# Mutating a nanobody against a bacterial acyltransferase

The target is a bacterial acyltransferase, or possibly one domain of it: MKKIFFLISKVIIPLFYSQKYLTGRWFQYPNVEGYKWCWKAVFLQKILGKNRKVPWPISGQIVVGNKDNIHFDINDLNNFQHYGCYFQNYRGNITLGKGTYIAPNVGIITENHDLLNLDLHQKAQDVVIGEQCWIGMN

The starting binder is a nanobody of 117 residues: QVQLQESGGGLVQAGGSLRLSCKASGITFRKYYMTWYRQAPGKERELVALIWISGTEFTVDSVKGRFTISRDNVQNTVYLEMNNLKPEDTAVYYCNAGLTGERDSYWGQGTQVTVSS

Residues are numbered sequentially along each chain, without an antibody numbering scheme. All structures here are predictions, and the binding outcomes are computed from them, not measured.

The site centres on the target's Val127–Ile129 strand and its flanking loops. Binder Gly101, in CDR3, forms a backbone-to-backbone hydrogen bond with target Val128, while binder Tyr33, Leu50 and Trp52 pack around that valine. Nearby, Ser54 and Thr56 of the binder's CDR2 hydrogen-bond to target Glu131. Each mutant is made from, and compared with, the running best, initially the starting binder.

## Mutant 1: Ser54→Ala and Phe58→Arg

It would seem that Ser54→Ala with Phe58→Arg leaves predicted affinity lower. Alanine cannot make serine's hydrogen bond to target Glu131, and arginine puts a charge where a ring rested against target His71. The mutant has no reliable binding pose, and either change could be responsible.

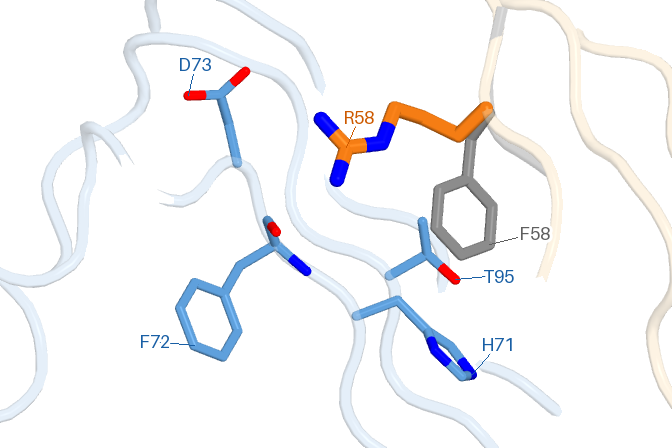
Phe58→Arg is laid onto the earlier pose near target His71, Asp73 and Thr95, with the old side chain gray, the new one orange and target residues blue. Here and below, any dashes link polar atoms that lie close in one sampled model; only those that persist from model to model count as bonds in the text.

## Mutant 2: Tyr33→Phe

For modelled binding, Tyr33→Phe is detrimental. This CDR1 tyrosine lies against target Val128, and removing only its hydroxyl leaves the binder's placement uncertain. The hydroxyl therefore seems to matter, although the packing contact does not explain why.

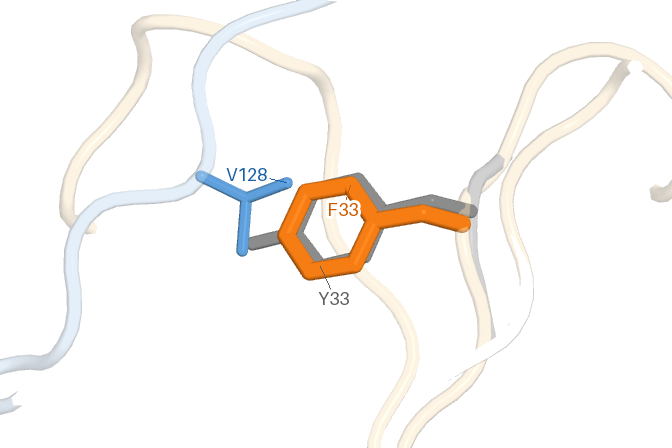
Tyr33→Phe is shown beside target Val128.

## Mutant 3: Arg103→Gln

With Arg103→Gln, the binder is expected to bind about as tightly. Arginine hydrogen-bonds to the backbone of target Ile109, whereas glutamine finds no lasting partner, suggesting that this bond adds little here. The starting binder remains the running best.

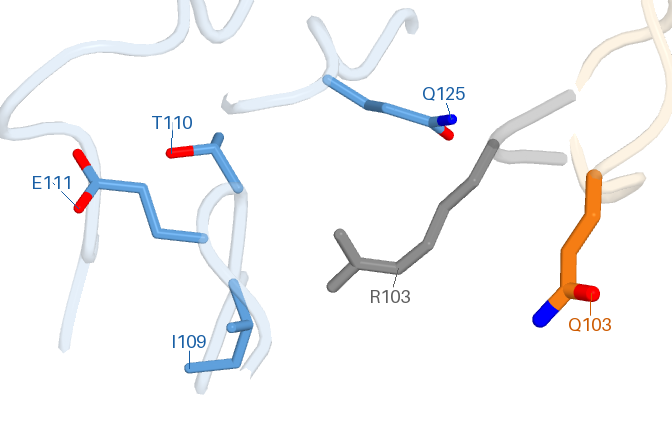
Arg103→Gln is shown near target Ile109, Thr110, Glu111 and Gln125.

## Mutant 4: Ser105→Thr

What Ser105→Thr does to predicted binding is strengthen it. Neither residue touches the target consistently, so the contacts offer no explanation. Threonine's branched side chain may help shape CDR3. This mutant becomes the running best.

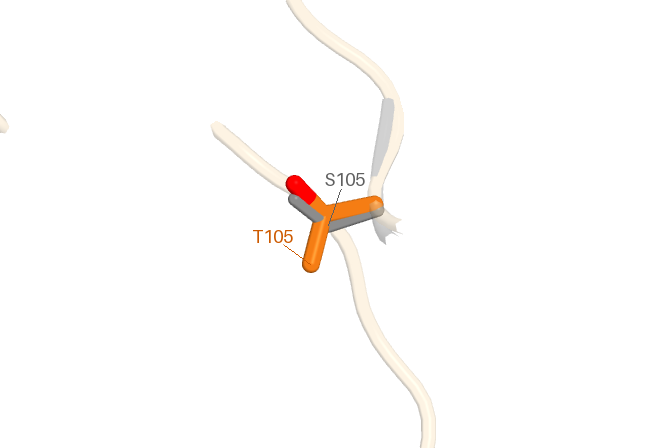
Ser105→Thr is shown with no target residue close enough to draw.

## Mutant 5: Thr100→Ala

In this model, Thr100→Ala appears to leave the binder no better or worse at binding. Threonine rests against target Ile129 and Gly130, while alanine only grazes that stretch. The extra packing seems dispensable, and the running best keeps Thr100.

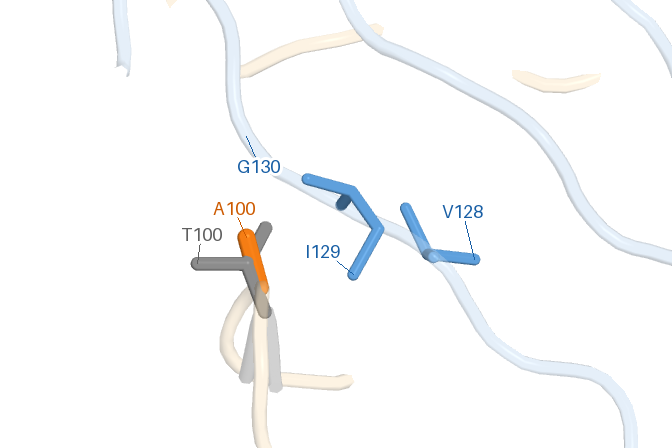
Thr100→Ala is shown beside target Val128, Ile129 and Gly130.

## Mutant 6: Tyr33→Phe, Thr100→Ala and Gly101→Pro

Together, Tyr33→Phe, Thr100→Ala and Gly101→Pro would seem to leave computed affinity far lower. No convincing pose emerges. Proline restricts the backbone and lacks an amide hydrogen, so it could disrupt the pairing of binder Gly101 with target Val128. It cannot take all the blame, since Tyr33→Phe is unfavorable alone.

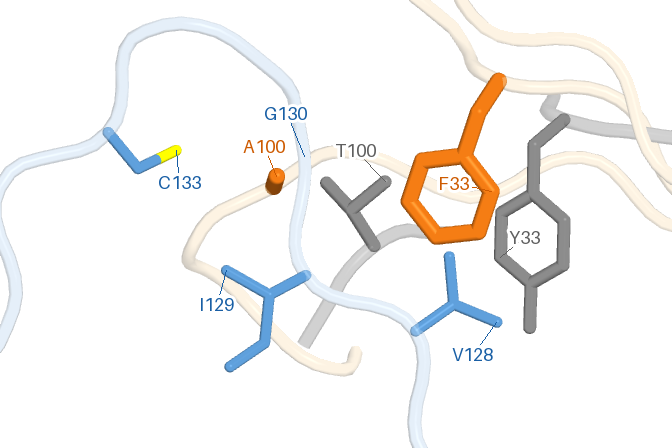
Thr100→Ala and Tyr33→Phe are shown with target Val128, Ile129, Gly130 and Cys133.

## Mutant 7: Thr56→Lys, Phe58→Gln and Arg103→Leu

For predicted binding, combining Thr56→Lys, Phe58→Gln and Arg103→Leu is highly detrimental. The original residues contact target Glu131, His71 and Ile109, respectively, and the mutant cannot be placed reliably. Lysine could in principle pair with the glutamate, but losing two hydrogen-bonding groups and an aromatic contact may outweigh any such attraction.

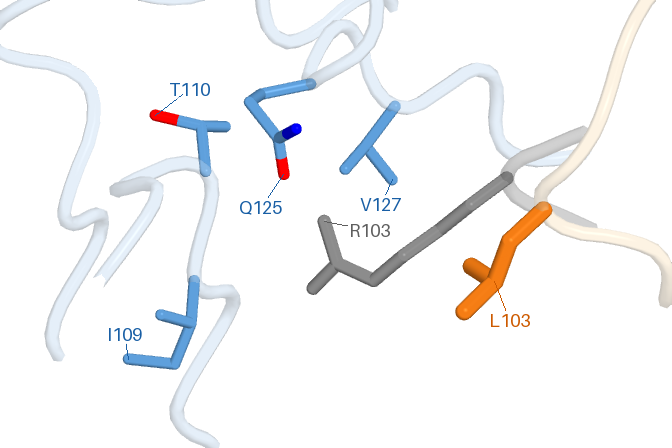
Arg103→Leu is laid onto the earlier pose near target Ile109, Gln125 and Val127.

## Mutant 8: Leu50→Ala and Ser54→Thr

With Leu50→Ala and Ser54→Thr, the binder is expected to bind much less tightly. Alanine probably falls short of target Val128, which leucine covers. Threonine keeps a hydroxyl for target Glu131 but adds a methyl group that might misalign it. The pose is uncertain, and the two effects cannot be separated.

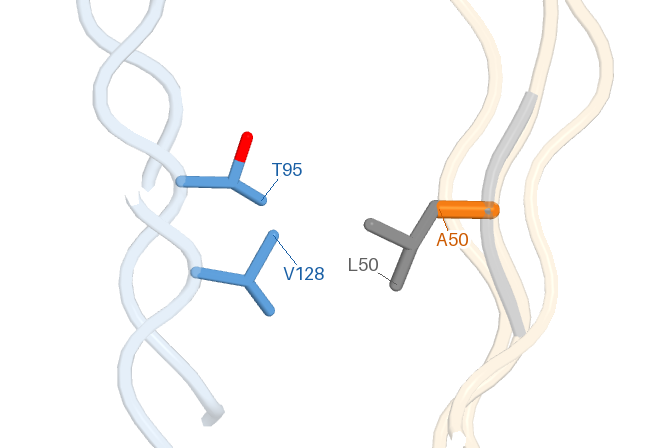
Leu50→Ala is laid onto the earlier pose beside target Thr95 and Val128.

## Mutant 9: Leu50→Trp and Ser54→Asn

What Leu50→Trp and Ser54→Asn do to modelled binding is weaken it greatly. Again there is no dependable pose. Tryptophan may crowd target Val128, and asparagine may not reproduce serine's bond to target Glu131. Mutants 8 and 9 suggest that binder position 50 needs a medium-sized side chain, although both also alter Ser54.

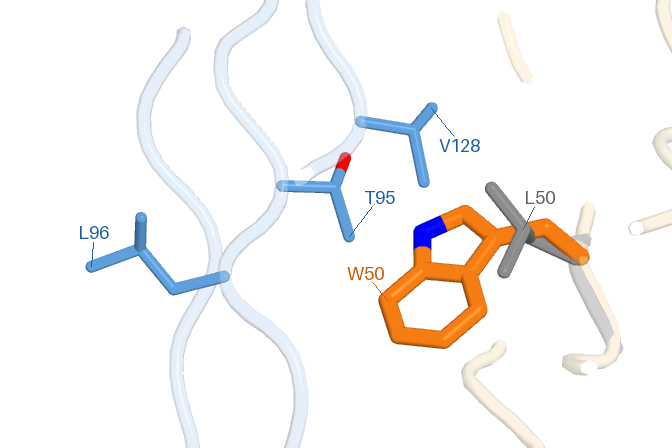
Leu50→Trp is laid onto the earlier pose beside target Thr95, Leu96 and Val128.

## Mutant 10: Trp52→Phe, Thr100→Ala and Gly101→Asn

In this model, Trp52→Phe, Thr100→Ala and Gly101→Asn appear to leave the binder better at binding. Phenylalanine still lies against target Thr95, Gly97, Val128 and Glu131, but gives up contact with target Leu96 and a hydrogen bond to the backbone of target Ile129. Binder Ala100 again makes only glancing contact.

Asparagine preserves the backbone pairing with target Val128 and adds a hydrogen bond to the backbone of target Gly130. That bond may offset the losses, although no mutant isolates it. All three mutations enter the running best.

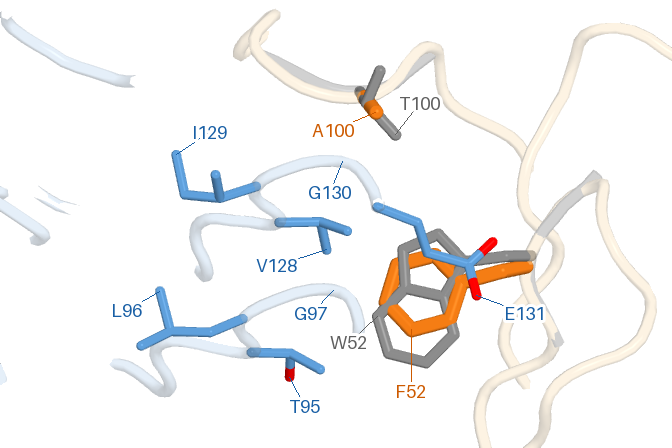
Trp52→Phe and Thr100→Ala are shown with target Thr95–Gly97 and Val128–Glu131.

## Mutant 11: Phe58→Met and Asp104→Met

It would seem that Phe58→Met with Asp104→Met leaves predicted affinity higher. Met58 maintains the packing against target His71, which the binder's framework residue Leu47 now joins. Met104 brushes target Gln125, whereas aspartate had no regular partner. More adaptable packing or the removal of a charge could contribute, and both mutations are carried forward.

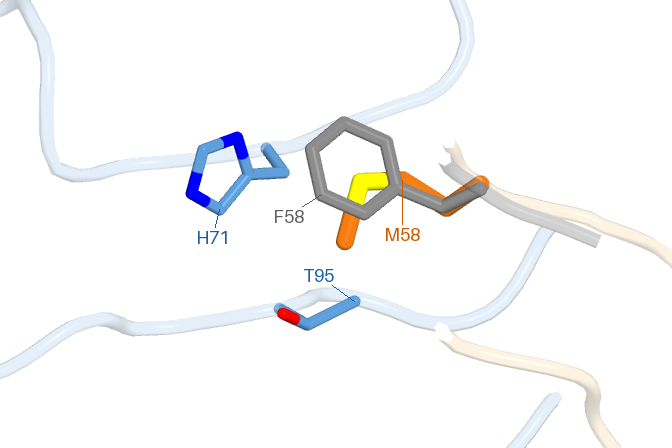
Phe58→Met is shown beside target His71 and Thr95.

## Mutant 12: Tyr33→Phe, Leu50→Asn and Arg103→Tyr

For computed binding, combining Tyr33→Phe, Leu50→Asn and Arg103→Tyr is severely detrimental. In the running best, Leu50 contacts target Thr95 and Val128, and Arg103 engages target Ile109 and Gln125. The mutant has no well-defined pose. A polar amide beside the target's valine plausibly compounds the cost of Tyr33→Phe.

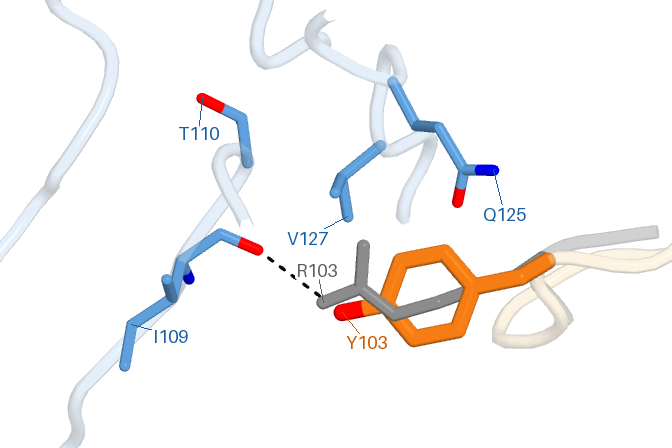
Arg103→Tyr is shown near target Ile109, Thr110, Gln125 and Val127.

## Mutant 13: Thr56→Ser and Arg103→Tyr

With Thr56→Ser and Arg103→Tyr, the binder is expected to bind less tightly. Tyrosine retains arginine's contacts with target Ile109 and Gln125 and adds packing against target Val127. Serine, however, loses the hydrogen bond to target Glu131, merely skimming it and target Lys98. That loss is a plausible cause, as threonine's methyl group may help orient its hydroxyl.

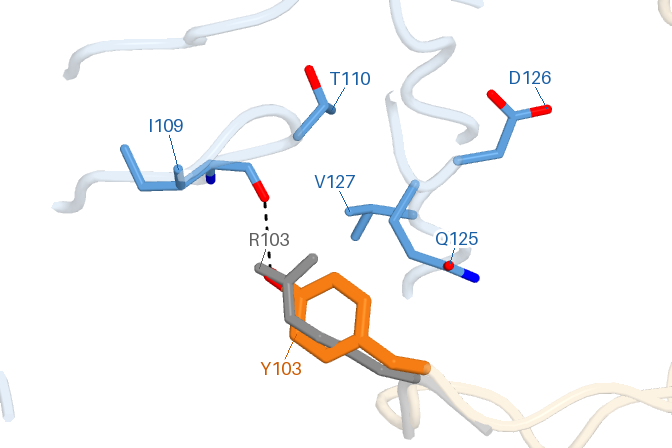
Arg103→Tyr is shown with target Ile109, Thr110 and Gln125–Val127.

## Mutant 14: Tyr33→Arg

What Tyr33→Arg does to predicted binding is weaken it sharply. A flexible, charged chain replaces the ring against target Val128, and the binder no longer settles into a clear pose. Arginine probably suits this nonpolar contact poorly.

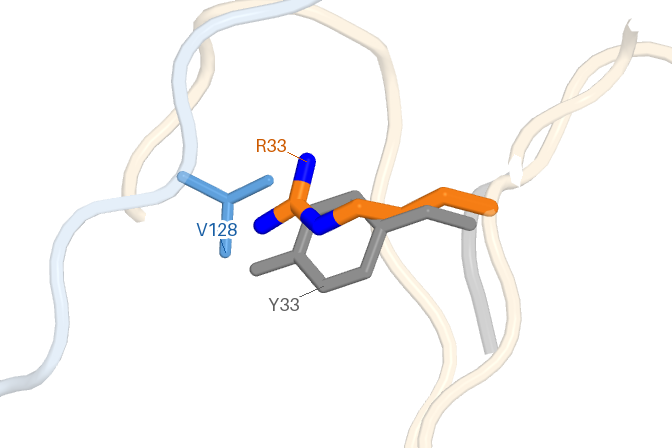
Tyr33→Arg is shown beside target Val128.

## Mutant 15: Tyr33→Ser, Phe52→Tyr and Arg103→His

In this model, Tyr33→Ser, Phe52→Tyr and Arg103→His appear to leave the binder far worse at binding. Serine removes a ring from target Val128, tyrosine adds a hydroxyl to a closely packed position, and histidine may not reach target Ile109. No trustworthy pose is available to distinguish these effects, though earlier mutants make the loss of binder Tyr33 a likely contributor.

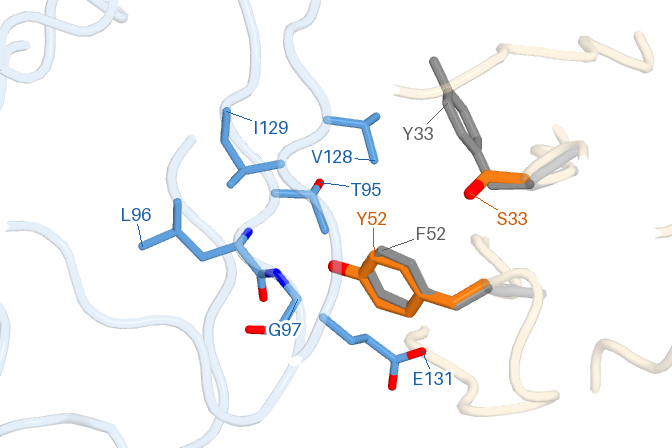
Phe52→Tyr and Tyr33→Ser are laid onto the earlier pose near target Thr95, Gly97, Val128 and Glu131.

## Mutant 16: Thr56→His and Asn101→Gln

It would seem that Thr56→His with Asn101→Gln leaves modelled affinity lower. Gln101 keeps the hydrogen bonds to target Val128 and Gly130 and adds packing against target Ile129. His56 trades the bond to target Glu131 for contact with target Lys98. As in mutant 13, extra packing apparently fails to compensate for losing that bond.

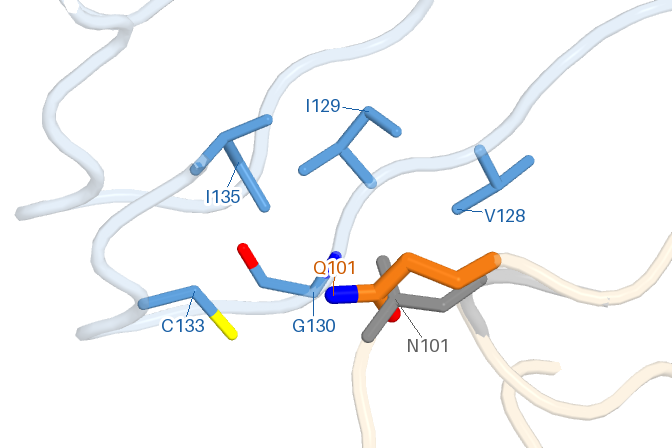
Asn101→Gln is shown near target Val128–Gly130, Cys133 and Ile135.

## What the target wants from a binder

Mutant 11 is the best design overall and is predicted to bind far better than the start, with moderate confidence in its interface. It carries Trp52→Phe, Phe58→Met, Thr100→Ala, Gly101→Asn, Asp104→Met and Ser105→Thr.

Its sequence is: QVQLQESGGGLVQAGGSLRLSCKASGITFRKYYMTWYRQAPGKERELVALIFISGTEMTVDSVKGRFTISRDNVQNTVYLEMNNLKPEDTAVYYCNAGLANERMTYWGQGTQVTVSS

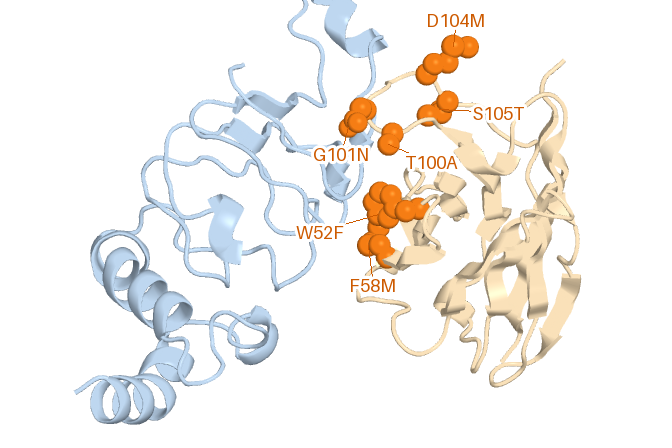
The final complex is shown with the target pale blue, the binder pale orange and side chains that differ from the start as orange spheres.

The predictions favor surrounding target Val128 with binder Tyr33, a medium-sized hydrophobic residue such as Leu50, and an aromatic ring such as Phe52. Binder position 101 should preserve the backbone pairing, as asparagine does while also reaching target Gly130. The favored partners for target Glu131 are the hydroxyls of Ser54 and Thr56, and for target His71 a nonpolar side chain such as Met58.

Binder position 100 tolerates alanine and position 103 tolerates glutamine, while Thr105 helps without steady contact. In the framework, Tyr37 hydrogen-bonds to target Asp126, Leu47 meets target His71 and Asn93, and Asp61 forms a salt bridge with target Lys20, but no mutant tests these.

The predictions argue most directly against replacing binder Tyr33. On the weaker evidence of combined mutations, they also disfavor small, bulky or polar residues at binder position 50, polar or charged residues at 58, proline at 101, and changes that disturb the hydrogen bonds to target Glu131.